# A helical minibinder against fungal profilin

A tryptophan marks this site on profilin, an actin-binding protein, here from a fungus of the sordariomyceta group. Its broad indole ring belongs to a short helix with acidic residues, next to strands that carry hydrophobic and basic side chains. The binder is a helical miniprotein of 75 residues. All structures and outcomes described here come from computation, and none has been measured in an experiment.

Target sequence: MSWQAYVDSSLVGSGHLDKGAIISVAGDSVWATTPGFTVQPTETKNVVAALAGGDAADKLWTEGIYIAGERFVVFKAEGRSIYGRKGREGIVIVKTTQAILIGHYGDGVQAGNAASTVENLGDYLVKSGY

Starting binder sequence: MSEEELDEIISAITARAKKKFPKVSARTLAEILRLLAKEYPPEELEKRLFAIARPRNARAELLERRGGKHGKNNQ

The two are predicted to dock like this:
């Protein structure tokens, strides 16, 4: 299955996300994304730094996290995962061995369902070596 | 109040608290604040967070001066 198929089918096709992206774990390459969902290079660098911990992780709680030009207030950041929200929308970020998964959900979606969708794909990829 | 307005209030209070109480992690401040938000209206959140954070910051600062992170820096 191609990386774009994971975005289109496993993430967006779940019905719990309206946009998704998969990037390299180093944050230097976008492997697949929903058309129009443009995660910026500065944003991926910050995601990588925040997932590594330290000052960048602590700053998530005061600065939020930016994805595709939008700011999300972080309400969970532990282990391999960062969850943020902007009103009724939200973002779910999950690190795997080789990738970072980014899912966006819109109004009318429960954050827990969106988070489970991205976390489940993350688990599958890790078991598959990714 | 909308969820977006509350989120922005929490973020702003966390930022001010981190600036005033730098020895307490921003994660800890935000977690305490979200617990307070379950019990108190938004206008009470900052003073209640500060009351909790102030002694924690003072204790962390005191422990650091006695040579915690800095080793044998003083008596």
């Amino acid at each position: 299955m191609s990386w774009q198929a994971y975005v289109d089918s496993s993430l967006v096709g779940s019905g719990h996300l309206d946009k998704g992206a998969i990037i390299s774990v180093a944050g230097d390459s976008v492997w697949a994304t929903t058309p129009g969902f443009t995660v910026q290079p500065t944003e991926t660098k910050n995601v990588v730094a925040a997932l590594a911990g330290g000052d960048a992780a602590d700053k998530l709680w005061t600065e939020g996290i930016y994805i595709a030009g939008e700011r999300f207030v972080v309400f969970k950041a532990e282990g391999r995962s960062i969850y943020g929200r902007k009103g009724r929308e939200g973002i779910v970020i999950v690190k795997t061995t080789q990738a970072i998964l980014i899912g966006h959900y819109g109004d009318g979606v429960q954050a827990g369902n969106a988070a489970s969708t991205v976390e489940n794909l993350g688990d599958y990829l890790v078991k598959s070596g990714y | 109040m909308s969820e977006e307005e509350l989120d922005e209030i929490i973020s702003a209070i966390t930022a001010r608290a981190k600036k005033k109480f730098p020895k307490v992690s921003a994660r800890t401040l935000a977690e305490i604040l979200r617990l307070l938000a379950k019990e108190y209206p938004p206008e009470e959140l900052e003073k209640r967070l500060f009351a909790i954070a102030r002694p924690r910051n003072a204790r962390a600062e005191l422990l650091e001066r006695r040579g915690g992170k800095h080793g044998k820096n003083n008596q």

The tryptophan is the target's W61, with D58, T62 and E63 in the same helix. The strands contribute R71, V73, V74, F75, A77, E78, R85 and K86, and a loop adds G87. At the start, the binder's first helix runs from the target's G87 past R85, V73 and R71 to T62 and D58, while its second helix meets D58, W61, F75 and E78. Every swap is made in the binder, and each design is built on the running best and compared with it.

1. Swapping R to K at position 27 and L to E at position 62 gives a design predicted to bind more tightly. In the binder's second helix, R27 lies against the target's W61, donates a backbone hydrogen bond to D58 and forms a salt bridge with E78. K27 keeps the ring contact and the backbone bond but gives up the bridge, and the binder's E31 now sits near the like charge of E78. Position 62, in the binder's third helix, makes no lasting contact with either side chain. These contacts do not explain the gain, and neither swap can be credited alone. Both are carried forward in the new running best.

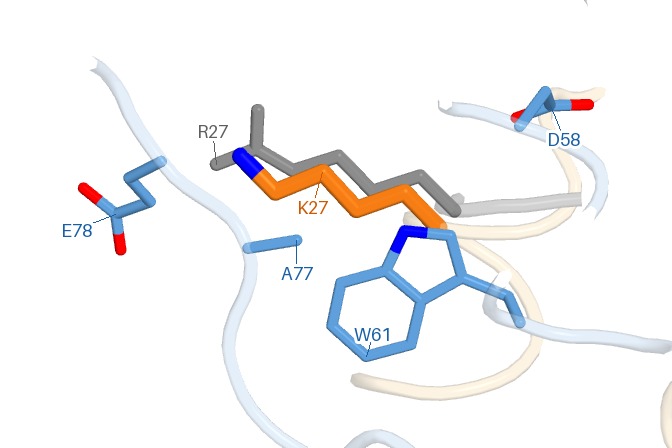
R to K at binder position 27, with the old side chain in gray, the new one in orange and the target's D58, W61, A77 and E78 in blue. The close-ups each come from a single predicted structure, whose polar contacts are dashed; the text goes by what most predictions agree on, which may be fewer bonds.

2. With E to K at position 3 and K to N at position 27, predicted binding is far weaker. The model no longer places the binder reliably, so there are no new contacts to read. Previously E3, at the start of the first helix, touched the target's G87, and K27 lay along W61. Lysine brings positive charge toward a basic part of the target, while asparagine offers less hydrocarbon to the ring. Either could be responsible.

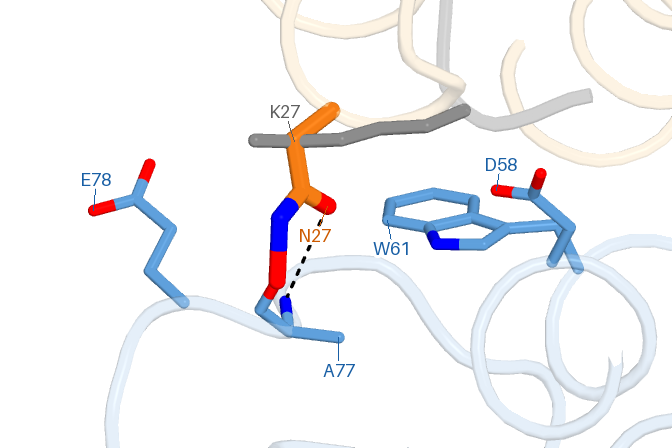
K to N at binder position 27, near the target's D58, W61, A77 and E78.

3. The swaps E to A at position 3 and D to S at position 7 are computed to be unfavorable. In the first helix, D7 rests on the target's V73 and forms a salt bridge with R85. S7 still reaches V73 but has no charge to offer the arginine. A3 only grazes R85, where E3 had touched G87, and the binder's E4 shifts from K86 to G87. The lost bridge is a plausible cause, although both swaps remove negative charge from the same region.

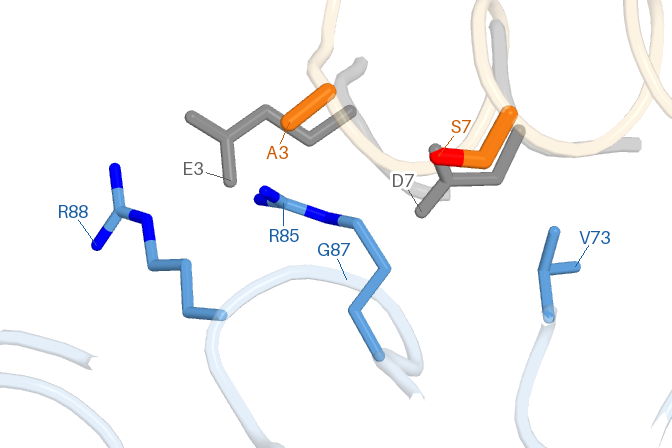
D to S at binder position 7 and E to A at position 3, with the target's V73, R85, G87 and R88.

4. K to H at position 18, together with K to V at position 27, is computed to be strongly unfavorable. No dependable bound arrangement emerges. In the running best, both lysines engage the target's D58, K18 through a salt bridge from the first helix and K27 through its backbone. Histidine is shorter and mostly uncharged, and valine branches close to the backbone and may fit poorly beside W61. The two effects cannot be separated.

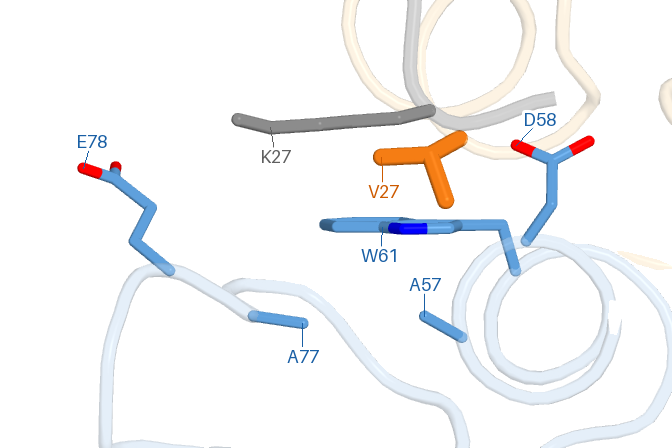
K to V at binder position 27, laid onto the earlier design's pose beside the target's D58, W61 and E78.

5. A design with S to A at position 11 and A to K at position 15 is predicted to bind much more tightly. S11, midway along the first helix, had made hydrogen bonds to the target's R71 and the backbone of T62. A11 gives these up and lightly brushes W61, T62 and V73. One turn along, K15 keeps the alanine's contact with T62 and adds a salt bridge to E63. The binder's A26 gains contact with W61, while its E3 leaves G87, its E4 leaves K86 and K27 loses its backbone bond to D58. The gain may come from the new charge pair, from a nonpolar, helix-favoring residue on a largely nonpolar patch, or from both. This design becomes the running best.

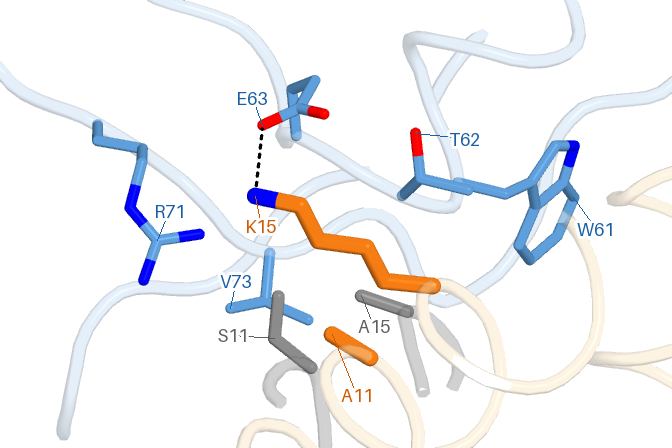
S to A at binder position 11 and A to K at position 15, with the target's W61, T62, E63, R71 and V73.

6. Predicted binding is weaker after E to D at position 3 and K to S at position 15. S15 still touches the target's T62, but the salt bridge to E63 is gone. Neither acid at position 3 holds a persistent contact. The visible loss is thus at position 15, though the shorter acid may contribute in ways the contacts do not show.

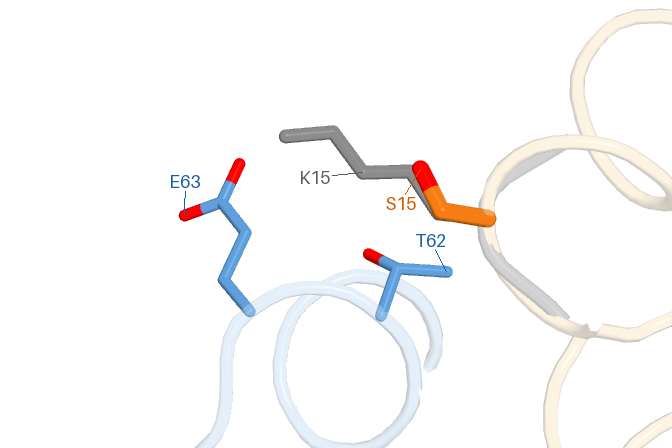
K to S at binder position 15, next to the target's T62 and E63.

7. E to Q at position 8 and A to K at position 11 together are computed to be very unfavorable. The binder's placement becomes uncertain. E8, in the first helix, had formed a salt bridge with the target's R71, which neutral glutamine cannot reproduce. Lysine at position 11 would bring a long, charged side chain to the patch formed by W61, T62 and V73, close to that same arginine. Both are reasonable suspects.

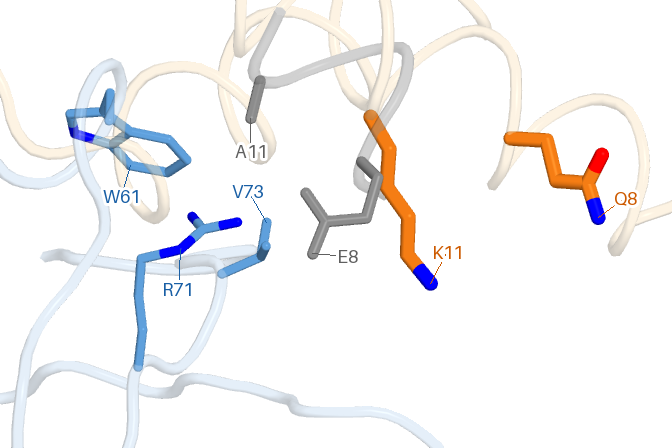
E to Q at binder position 8 and A to K at position 11, laid onto the earlier design's pose with the target's W61, R71 and V73.

8. When K to Y at position 18 is combined with R to I at position 34, the design is predicted to bind far more weakly. Y18 replaces the salt bridge to the target's D58 with a hydrogen bond and leans on D58 and T62. In the second helix, I34 keeps the arginine's contact with F75 and removes a positive charge near R85, which on paper looks helpful. However, the binder's A26 loses both its backbone bond to D58 and its contact with W61. An unsettled second helix may outweigh the new contacts of E4 with K86 and A11 with V73.

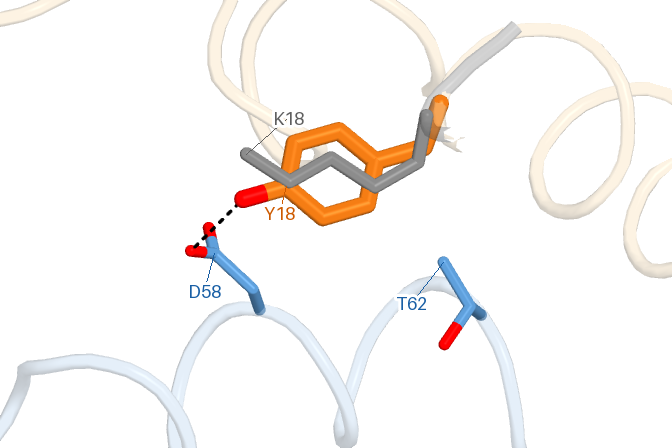
K to Y at binder position 18, with the target's D58 and T62.

9. On its own, T to H at position 14 is computed to be strongly unfavorable. T14, in the first helix, only skims the target's W61 and T62, yet with histidine the model cannot settle on a complex. The imidazole ring may be too bulky for the space, or it may disturb the binder's own fold. A light contact does not necessarily mean spare room.

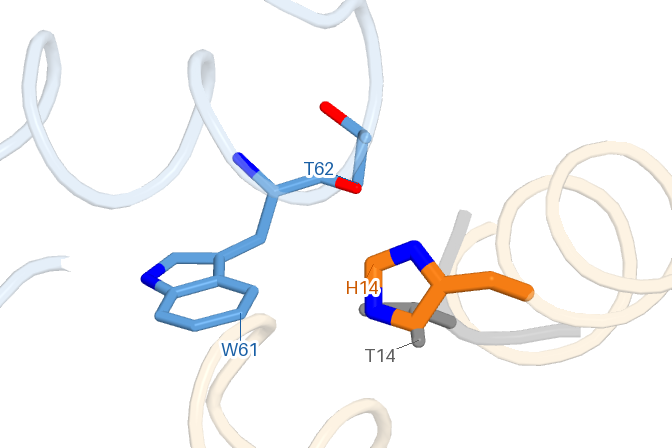
T to H at binder position 14, beside the target's W61 and T62.

10. The pair D to E at position 7 and K to W at position 27 makes predicted binding much weaker. No trustworthy interface remains to inspect. Glutamate preserves the charge of D7 but adds a methylene, which could upset its fit against the target's V73 and R85. Tryptophan puts a large, rigid ring where a flexible lysine lay along W61. Crowding at position 27 is an appealing explanation, but this design does not isolate it.

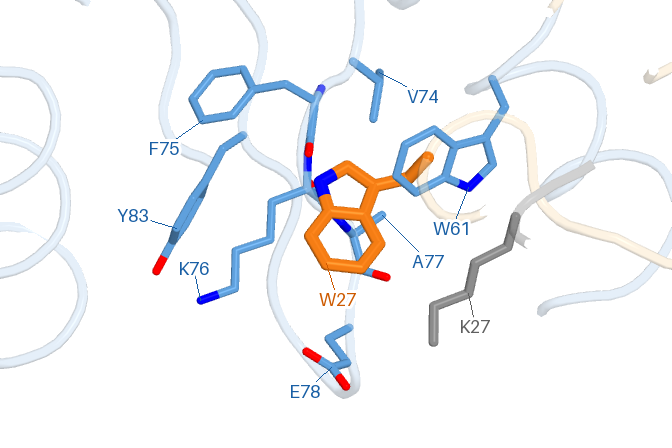
K to W at binder position 27, laid onto the earlier design's pose among target residues including W61, F75, A77 and E78.

11. Swapping A to L at both position 11 and position 26 is computed to be highly unfavorable. L11 sits against the target's T62 and V73. L26, in the second helix, touches D58, W61 and T62 but lacks the backbone hydrogen bond that A26 gave to D58. The binder's E3 returns to G87, while the salt bridges from K15 to E63 and from K18 to D58 both disappear. One or both leucines probably wedge the binder away from the target's helix, so the added nonpolar contact comes at the cost of polar pairings.

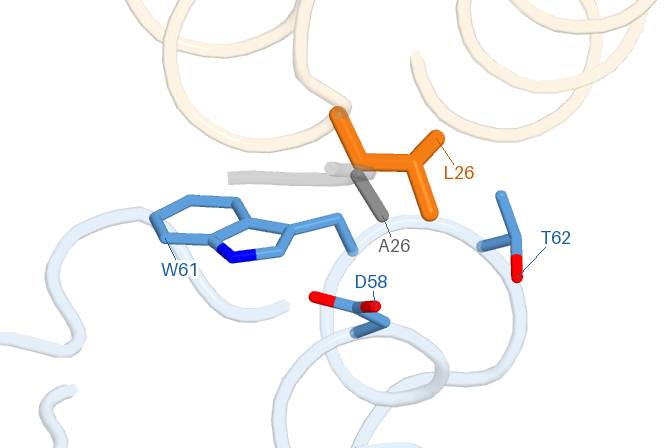
A to L at binder position 26, with the target's D58, W61 and T62.

12. With E to I at position 8 and K to F at position 27, the binder is predicted to bind far more weakly. Its position on the target is poorly defined. Isoleucine cannot pair with the target's R71 as E8 does, and phenylalanine replaces the lysine beside W61 with a stiff, uncharged ring. Aromatic stacking might seem attractive here, but neither ring tried at position 27 yields a well-defined complex, albeit always in company with another swap.

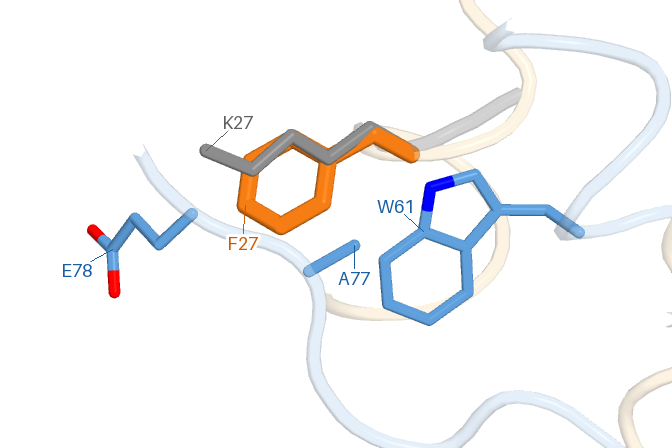
K to F at binder position 27, laid onto the earlier design's pose near the target's W61, A77 and E78.

13. The single swap E to K at position 3 is computed to be strongly unfavorable. The model finds no convincing placement, even though E3 has no lasting target contact in the running best. Contacts therefore cannot explain the result. Charge reversal may cause longer-range repulsion from the target's R85 and K86, or destabilize the start of the binder's helix, where acids are generally preferred. This swap could also have been enough to account for the outcome of design 2.

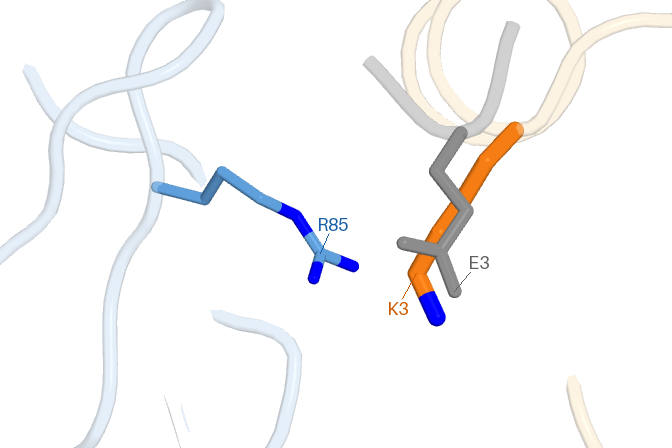
E to K at binder position 3, laid onto the earlier design's pose with the target's R85.

14. E to A at position 3 with E to R at position 8 leads to much weaker predicted binding. The bound arrangement is again unresolved. The alanine removes an acid with no steady partner, while the arginine puts a positive charge where E8 paired with the target's R71. Repulsion is a likely contributor. Every design that replaces E8 fares badly, though each carries a second swap.

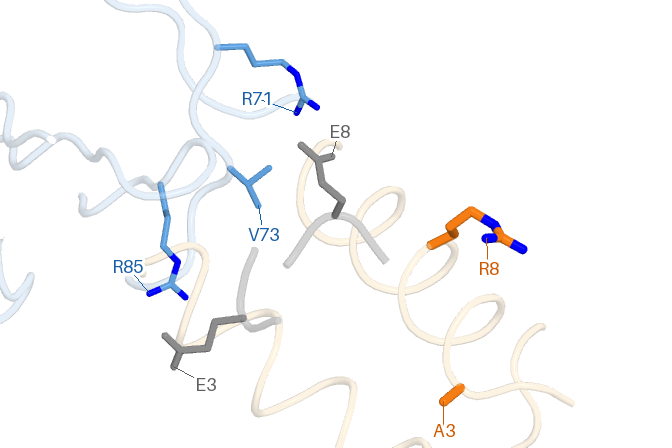
E to R at binder position 8 and E to A at position 3, laid onto the earlier design's pose with the target's R71, V73 and R85.

15. After the single swap A to V at position 11, the design is predicted to bind much more tightly. Where alanine only brushed the surface, valine nestles against the target's T62 and V73. The binder's K27 regains its backbone bond to D58, while A26 loses contact with W61 and K15 loses its bridge to E63, which is evidently dispensable here. Valine probably fills a small nonpolar hollow. Leucine reaches the same target residues in design 11, but its greater length, or the accompanying L26, may cancel the benefit. V11 is carried into the new running best.

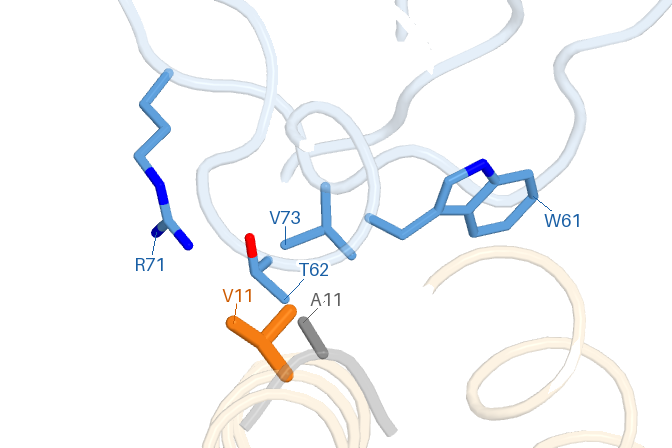
A to V at binder position 11, with the target's W61, T62, R71 and V73.

16. K to Y at position 18, made alone, leaves predicted binding about the same. Y18 again trades the salt bridge for a hydrogen bond to the target's D58 and rests on D58 and T62. The binder's T14 gains contact with W61, and K27 exchanges its backbone bond to D58 for a hydrogen bond to the backbone of A77. Gains and losses appear to balance, and the running best keeps K18. This result casts suspicion on I34 in design 8, although that design has alanine rather than valine at position 11.

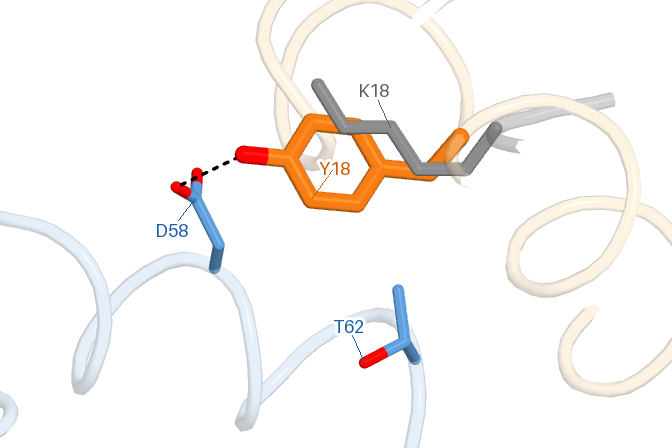
K to Y at binder position 18, beside the target's D58 and T62.

The best design overall is design 15. It differs from the start by S to V at position 11, A to K at position 15, R to K at position 27 and L to E at position 62. Its interface is modelled with confidence, and it is predicted to bind much more tightly than the starting binder.

Final binder sequence: MSEEELDEIIVAITKRAKKKFPKVSAKTLAEILRLLAKEYPPEELEKRLFAIARPRNARAEELERRGGKHGKNNQ

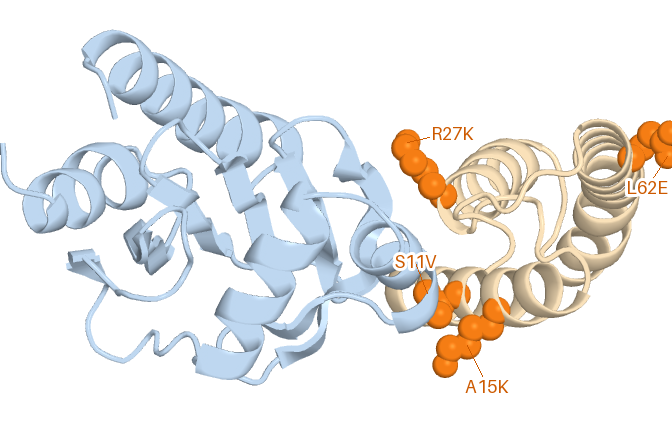
The whole final complex, with the target in pale blue, the binder in pale orange and the side chains that differ from the start as orange spheres.

The predictions favor a binder with a compact nonpolar center and matched charges on either side. The clearest preference is for valine at position 11, against the target's T62 and V73. Toward the basic strands, the favored designs keep D7 paired with R85, E8 paired with R71, E4 beside G87 and glutamate at position 3. Toward the target's acidic helix, they carry K15 over T62 and a partner for D58 at position 18, where lysine and tyrosine do about equally well.

In the binder's second helix, the predictions favor small alanines at positions 26 and 30, a flexible lysine along the target's W61 at position 27, and backbone hydrogen bonds from positions 26 and 27 to D58. R34 against F75 appears worth keeping despite the nearby charge of R85. Single swaps argue directly against lysine at position 3 and histidine at position 14. Paired swaps argue, less conclusively, against removing the acids at positions 7 and 8, placing lysine at position 11, enlarging position 26, or putting a short or aromatic side chain at position 27.